User: What is the target, and where is its site?

Expert: It is a bacterial plasmid stabilization protein, or possibly one domain of it. The site spans a strand near the N-terminus, the helices that follow it and part of a later strand.

User: Here are the sequences, with the binder numbered sequentially rather than by an antibody scheme.

Target: MYNLIVKKSVKKDIEDINRDDLQRIADNIRVLKFNPLPPGVKKIKKGKEFYYRLRQGNFRIGYRFDSTEKLIEIIYVRRRSERTYL

Starting nanobody: QVQLQESGGGLVQAGGSLRLSCAASGNIDSIFLMGWYRQAPGKERELVASITLFGETDYADSVKGRFTISRDNAKNTVYLQMNSLKPEDTAVYYCAAQVALEGKIISPRPEALDYWGQGTQVTVSS

Computed backbone of the complex, before any changes:
């Protein structure tokens, strides 16, 4: 089972998320601790680096992991901007 | 610096209920886990219940189904609702917090907590 590290900025990412959505996000993170590559995860390239992205409703969870050290780092929890639909 | 202030302890008869509160102040943006711990005379401090910033909870087996931890993110306060109290629940109850410094692993183990409250006595009489 993987240990969890959370980037400091994530607290601000989630502070306005309602309890039901936050519970669903937490359930997804729990799944990652048992399997960091569950079905539906996407690998995102950003320059020379990459991370993984998991979707939960209107939210996206960015993370990376180290299979040797058994660590998962939650990088962000992002809500889809309403302005981006245009 | 994080300060933790407990309240709600006291004397109660077996079968009764208490609700503990712990308010966090100071550099609270860095708190990633808060929890309740207890220490009975002659015993080591043990986890009772913890809650992460995501709302993920962990409970000691001895309190499952009787105690409920909850968190008010707007007030940076955690609560422990203690029902069906038993004399074995008698202890000093401590609030504790883990902060996210330098990529530390989120863990409810007592040795992983960075800040501790002063403790509040809970006494359950038979």
């Amino acid at each position: 089972m993987y240990n969890l590290i959370v980037k400091k900025s994530v607290k601000k990412d989630i502070e306005d998320i309602n309890r039901d959505d936050l519970q669903r996000i937490a359930d997804n993170i729990r799944v990652l601790k048992f399997n960091p590559l569950p079905p539906g995860v996407k690998k995102i390239k950003k320059g020379k680096e990459f991370y993984y992205r998991l979707r939960q409703g209107n939210f996206r969870i960015g993370y990376r992991f180290d299979s040797t050290e058994k660590l998962i780092e939650i990088i962000y929890v992002r809500r889809r901007s309403e302005r981006t639909y245009l | 610096q994080v300060q933790l202030q407990e309240s709600g302890g006291g004397l109660v008869q077996a079968g009764g209920s208490l609700r503990l509160s712990c308010a966090a102040s100071g550099n609270i943006d860095s708190i990633f886990l808060m929890g309740w711990y207890r220490q009975a005379p002659g015993k080591e401090r043990e986890l009772v219940a913890s809650i992460t910033l995501f709302g993920e909870t962990d409970y000691a087996d001895s309190v499952k189904g009787r105690f409920t931890i909850s968190r008010d993110n707007a007030k940076n306060t955690v609560y422990l609702q203690m029902n069906s109290l038993k004399p074995e629940d008698t202890a000093v109850y401590y609030c504790a917090a883990q902060v996210a410094l330098e990529g530390k692993i989120i863990s409810p183990r007592p040795e992983a907590l960075d800040y501790w409250g002063q403790g509040t006595q809970v006494t359950v009489s038979s």

How do they meet?

Expert: All structures and binding changes here are computed, not measured. CDR1 lies by target Val6, Lys8 and Lys11, CDR2 rests against the helices, and CDR3 runs along the first strand. Each mutant is built on the running best and compared with it.

User: Sort Ser30→Asp + Ile106→Val into one of three bins: stronger binder, weaker binder or no change.

Expert: Stronger binder, as predicted, so both mutations carry forward. In CDR1, Ser30 only grazes target Lys8, whereas the negatively charged Asp forms a salt bridge with it. In CDR3, Val106 keeps the backbone hydrogen bond to target Leu4 but loses Ile's packing on Leu4 and Val6. The salt bridge plausibly helps, though neither mutation is tested alone.

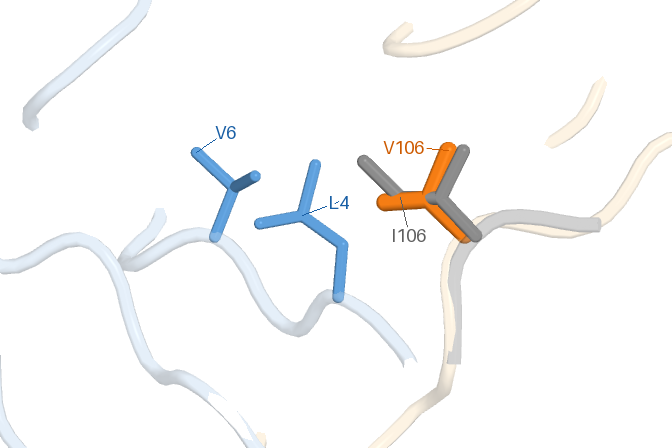
Ile106→Val beside target Leu4 and Val6, with the old side chain gray, the new one orange and target residues blue. Dashes in these pictures mark polar contacts in a single prediction; the text goes by what most predictions agree on, which may be fewer bonds.

User: Assuming Lys104→Arg were built, would it beat the running best?

Expert: Probably not; they are predicted to be about even, and Lys stays. Either side chain at this CDR3 position only brushes target Leu4 and Ile5, so exchanging one long, positive residue for another changes little.

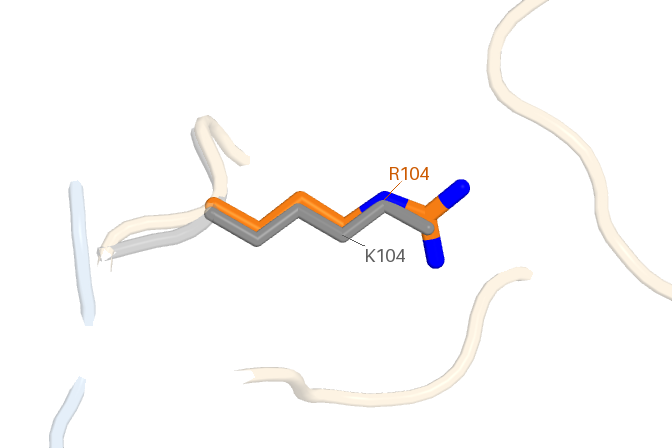
Lys104→Arg, with no target residue near enough to be drawn.

User: Would Leu53→Trp + Ile105→Tyr be worth keeping?

Expert: No, predicted binding declines sharply. Leu53 in CDR2 packs against target Lys11 and Ile14, and Ile105 in CDR3 against target Asn3 and Leu71. The mutant cannot be placed reliably on the target, so its contacts are unknown. Aromatic rings may be too bulky here, but either mutation could be responsible.

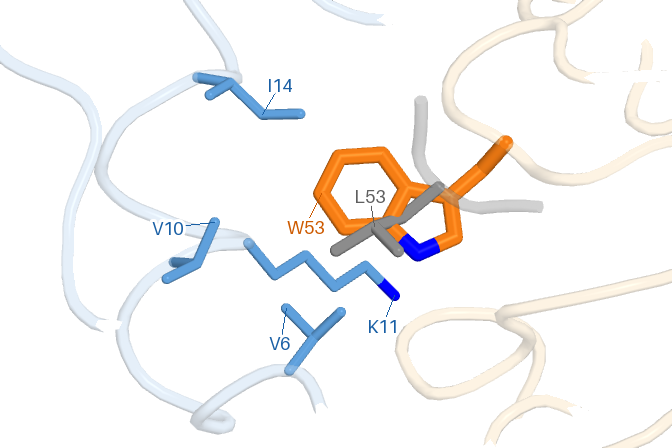
Leu53→Trp with target Val6, Val10, Lys11 and Ile14.

User: Does binding survive Asp30→Phe + Val106→Leu intact?

Expert: No, it is predicted to weaken greatly, and no dependable arrangement emerges. Phe cannot replace Asp30's salt bridge to target Lys8. Leu changes the side-chain branching where the binder's backbone pairs with target Leu4. Either could contribute.

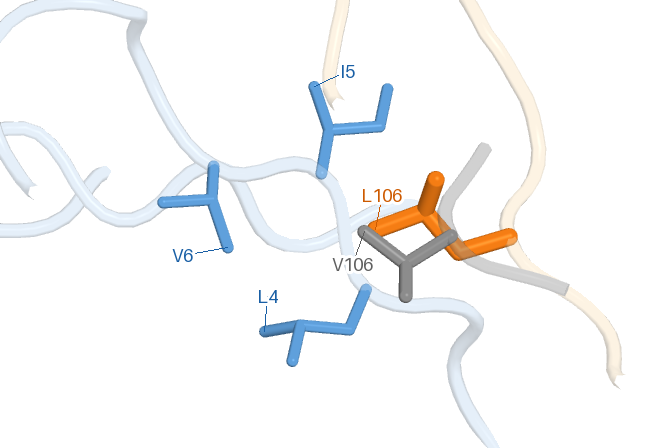
Val106→Leu with target Leu4, Ile5 and Val6.

User: Is Ala100→Leu likely to hurt the interaction?

Expert: No, it is predicted to help, and it joins the running best. Ala100 in CDR3 hardly reaches target Lys8, while Leu packs on both Lys8 and Val6. Binder Val106 also gains packing on target Leu4, although binder Phe32 loses its packing on target Lys7, Lys8 and Lys11. The longer side chain probably fills spare room, since lysine's hydrocarbon stem, like valine, offers a nonpolar surface.

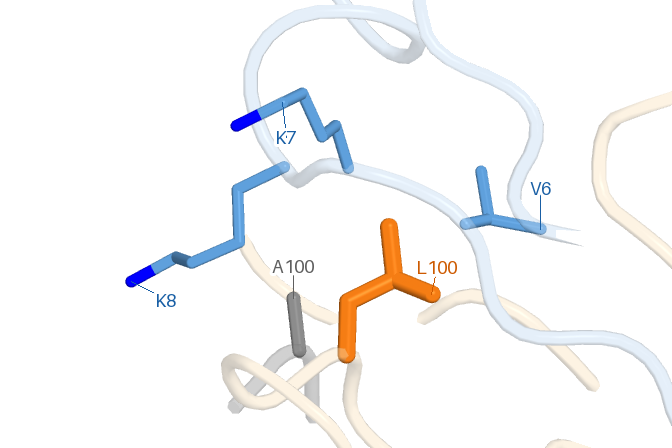
Ala100→Leu with target Val6, Lys7 and Lys8.

User: Which bin does Asp29→Ser + Gly103→Phe fall into?

Expert: Much weaker binder, by prediction, with no trustworthy model of the complex. Asp29 in CDR1 hydrogen-bonds to target Lys11 through its backbone, and Gly103 in CDR3 just skims target Ile5. Ser removes a negative charge near a lysine-rich surface, and Phe adds bulk where the loop may need glycine's flexibility. Their effects cannot be separated.

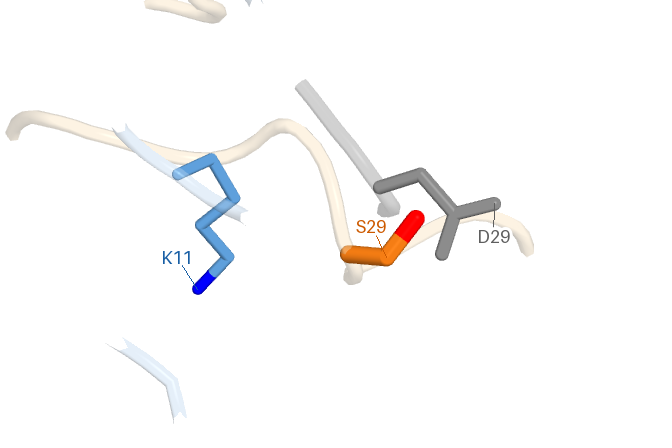
Asp29→Ser with target Lys11.

User: Would Ile105→Leu beat the running best?

Expert: Probably not; it is predicted to fall far short. Ile105 packs on target Asn3 and Leu71. Leu keeps Asn3 but trades Leu71 for Ile5, while binder Val106 picks up target Val6. Ile and Leu are the same size, which suggests that shape matters: Ile branches next to the backbone, favoring an extended strand, and may be better placed to reach Leu71.

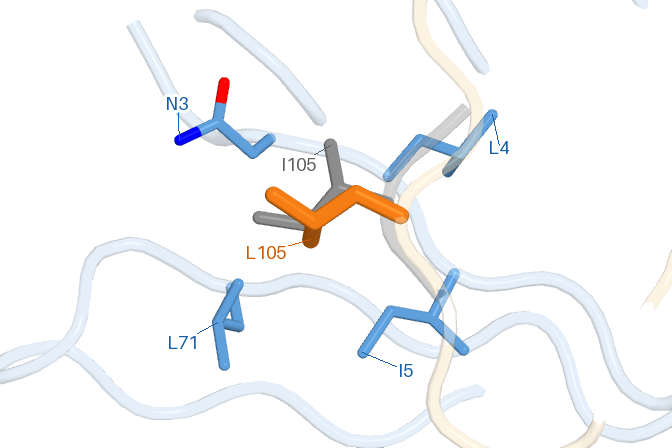
Ile105→Leu with target Asn3, Leu4, Ile5 and Leu71.

User: If Ile28→Thr + Leu53→Ile were adopted, would they be worth keeping?

Expert: Yes, predicted binding improves, and both are kept. Thr28 in CDR1 retains the backbone hydrogen bond to target Lys11, and Ile53 packs on target Lys11 and Ile14 as Leu did. What is new is a hydrogen bond from binder Ile31's backbone to Lys11. CDR1 may settle better around that lysine, though neither mutation can take the credit alone.

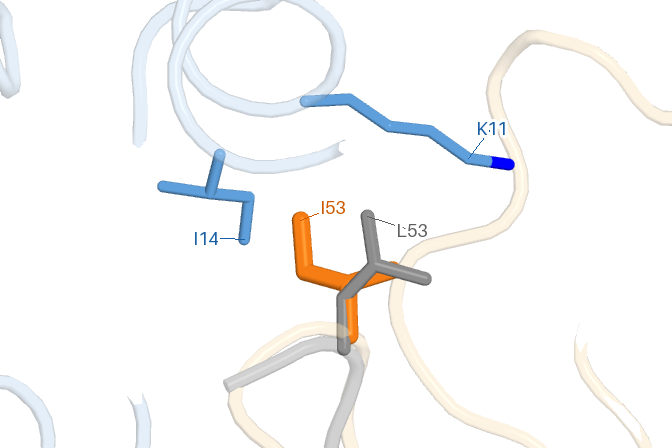
Leu53→Ile with target Lys11 and Ile14.

User: Does binding come through Lys104→Gly intact?

Expert: No, the prediction is far weaker. Where Lys makes only light contact, Gly gains a backbone hydrogen bond with target Val6. However, binder Phe54 shifts from target Ile25 toward Leu4, Val6 and Ile74. Binder Asp30 also loses its packing on target Lys8, and binder Leu100 its packing on target Val6. Since Arg is tolerated here, a side chain may help hold CDR3 in a shape that glycine loosens.

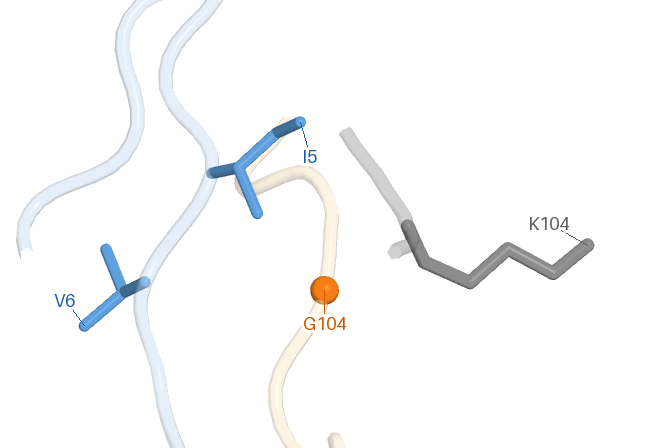
Lys104→Gly with target Ile5 and Val6.

User: Is Ile31→Gln + Ile105→His likely to hurt?

Expert: Yes, predicted binding suffers badly, and the binder's position becomes uncertain. Ile31's backbone bonds to target Lys11, and Ile105 packs on target Asn3 and Leu71. Both replacements are more polar. Trouble with His would fit the sensitivity of position 105, but Gln may contribute too.

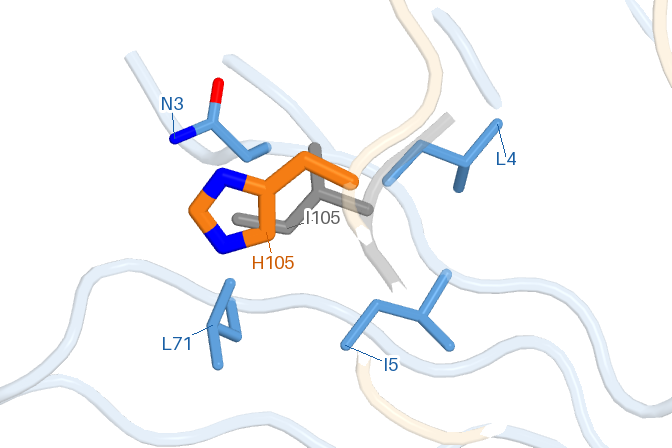
Ile105→His with target Asn3, Leu4, Ile5 and Leu71.

User: Stronger, weaker or no change for Glu102→Asp + Val106→Tyr?

Expert: Weaker, in the prediction. Glu102 in CDR3 forms a salt bridge with target Lys7 while lying near the like-charged target Glu73. The shorter Asp instead hydrogen-bonds to target Lys8's backbone. Tyr106 keeps the backbone bond to target Leu4, but its packing moves to Ile5 and Val6.

Elsewhere, binder Ile31 loses its bond to target Lys11, and binder Phe54 trades target Ile25 for Val6. New contacts from binder Glu56 to target Lys33 and binder Leu100 to target Lys11 apparently fail to compensate.

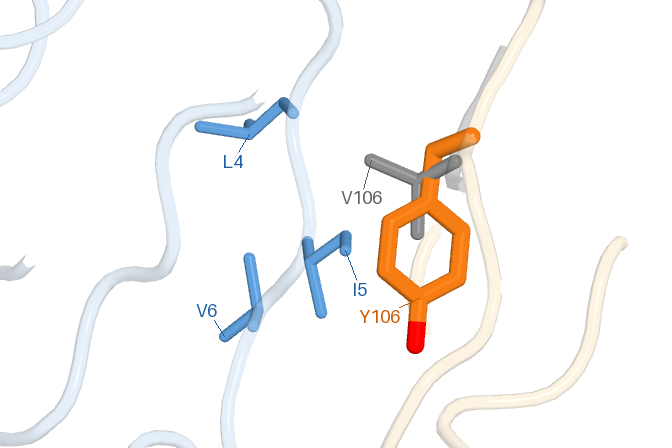
Val106→Tyr with target Leu4, Ile5 and Val6.

User: Assuming Phe32→Tyr + Lys104→Gly were built, would it outdo the running best?

Expert: Probably not; it is expected to bind far more weakly. Tyr32 in CDR1 keeps Phe's packing on target Val6 and adds Lys11. Gly104 again bonds to target Val6's backbone, binder Phe54 again leaves target Ile25, and binder Thr28 loses its bond to target Lys11. Gly104 alone causes a large predicted drop, so this says little about Tyr32.

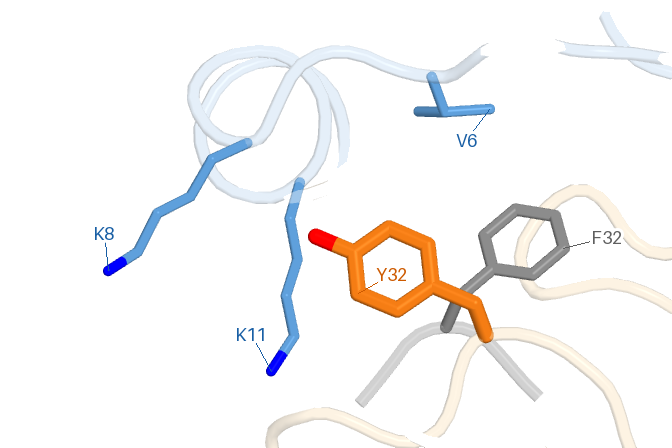
Phe32→Tyr with target Val6, Lys8 and Lys11.

User: Would Thr28→Val + Leu101→Tyr be worth adopting?

Expert: Not especially; predicted binding barely changes, so the running best stands. Val28 keeps the hydrogen bond to target Lys11, which uses the backbone and needs no hydroxyl. In CDR3, Tyr101 only grazes target Lys8, as Leu does. Binder Asp30 loses its packing on that lysine, with little apparent net cost.

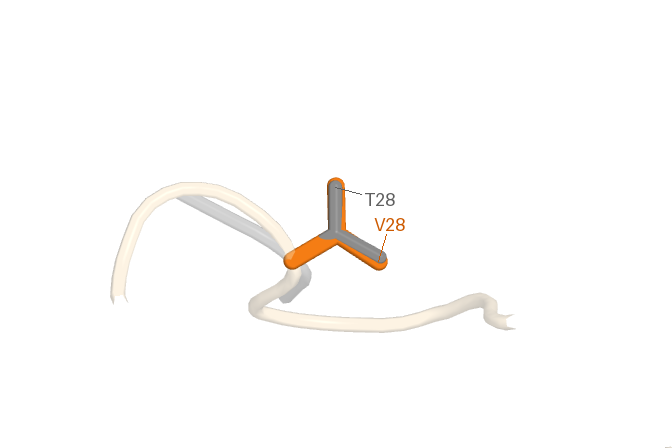
Thr28→Val, with no target residue within drawing range.

User: Does binding survive Ile53→Val + Phe54→Val?

Expert: No, it is predicted to weaken severely, with no reliable fit to the target. Ile53 covers target Lys11 and Ile14, while Phe54 sits among target Val10, Ile14, Ile25 and Ile29. Shrinking both CDR2 residues probably leaves this hydrophobic patch underfilled, though the share of each is unknown.

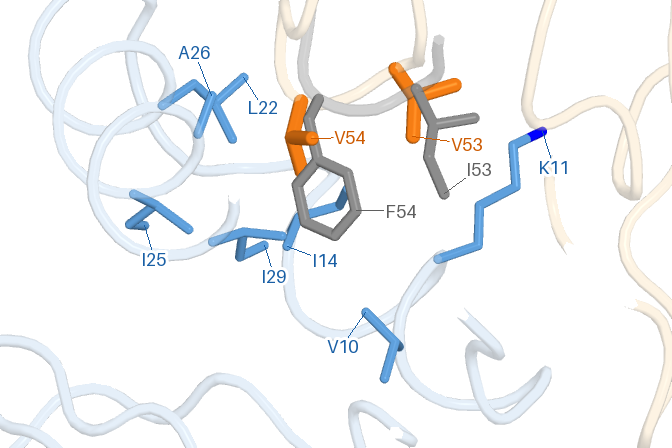
Ile53→Val + Phe54→Val with target Val10, Lys11, Ile14, Ile25, Ile29 and neighbors.

User: Is Phe54→Tyr likely to hurt the interaction?

Expert: Yes, it is predicted to hurt. Tyr keeps target Ile29 and gains Ala26, but loses Val10, Ile14 and Ile25. Binder Glu56 gains a salt bridge to target Lys33, and binder Thr57 a backbone bond to target Arg30. Meanwhile, binder Thr28 and Ile31 lose their bonds to target Lys11. Burying a hydroxyl among nonpolar side chains is costly, which may displace the ring and CDR1 with it.

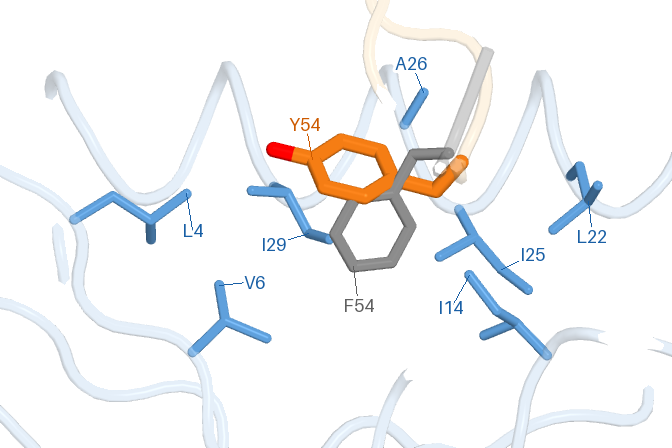
Phe54→Tyr with target Ile14, Ile25, Ala26, Ile29 and neighbors.

User: Which bin fits Phe32→Tyr + Asp58→Thr?

Expert: Stronger binder, as predicted, and both mutations are kept. Tyr32 packs on target Val6 just as Phe does, and neither Asp nor Thr at position 58 in CDR2 touches the target consistently. The contacts do not explain the gain or show which mutation supplies it.

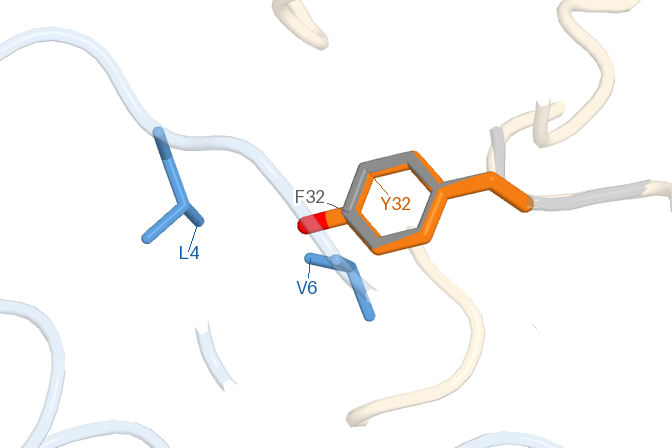
Phe32→Tyr with target Leu4 and Val6.

User: Which design is best overall?

Expert: That last mutant, which carries Ile28→Thr + Ser30→Asp + Phe32→Tyr + Leu53→Ile + Asp58→Thr + Ala100→Leu + Ile106→Val. It is predicted to bind far better than the start, and its interface is modelled with confidence.

Final nanobody: QVQLQESGGGLVQAGGSLRLSCAASGNTDDIYLMGWYRQAPGKERELVASITIFGETTYADSVKGRFTISRDNAKNTVYLQMNSLKPEDTAVYYCAAQVLLEGKIVSPRPEALDYWGQGTQVTVSS

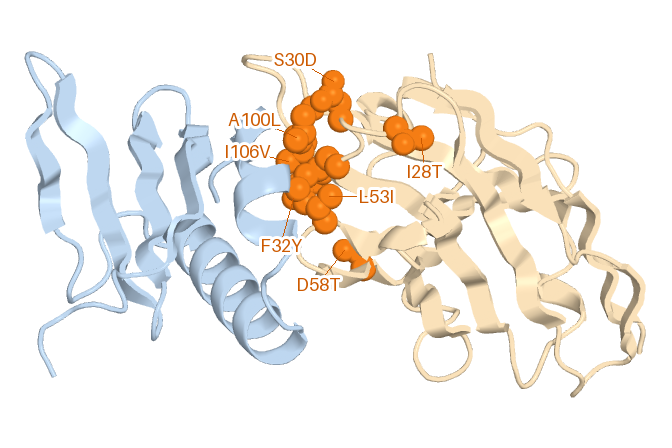
The whole final complex, with the target pale blue, the binder pale orange and side chains that differ from the start as orange spheres.

User: What does this target want from a binder?

Expert: The predictions favor nonpolar packing bordered by polar contacts. In CDR2, that means Phe54 against target Val10, Ile14, Ile25 and Ile29, a medium aliphatic residue such as Ile53 beside it, and acidic Glu56 paired with target Arg30.

In CDR1, they favor backbone hydrogen bonds from positions 28, 29 and 31 to target Lys11, acidic Asp30 facing target Lys8, and an aromatic ring at 32 on target Val6. In CDR3, they favor Leu100 over target Val6 and Lys8, Ile105 against target Asn3 and Leu71, and a compact Val106 pairing its backbone with target Leu4.

They argue against Tyr at binder position 54, Gly at 104 and Leu at 105, each harmful alone. Bulky rings at 30, 53, 103, 105 or 106, and shrinking 53 and 54 together, also look unfavorable, though that evidence comes only from paired mutations.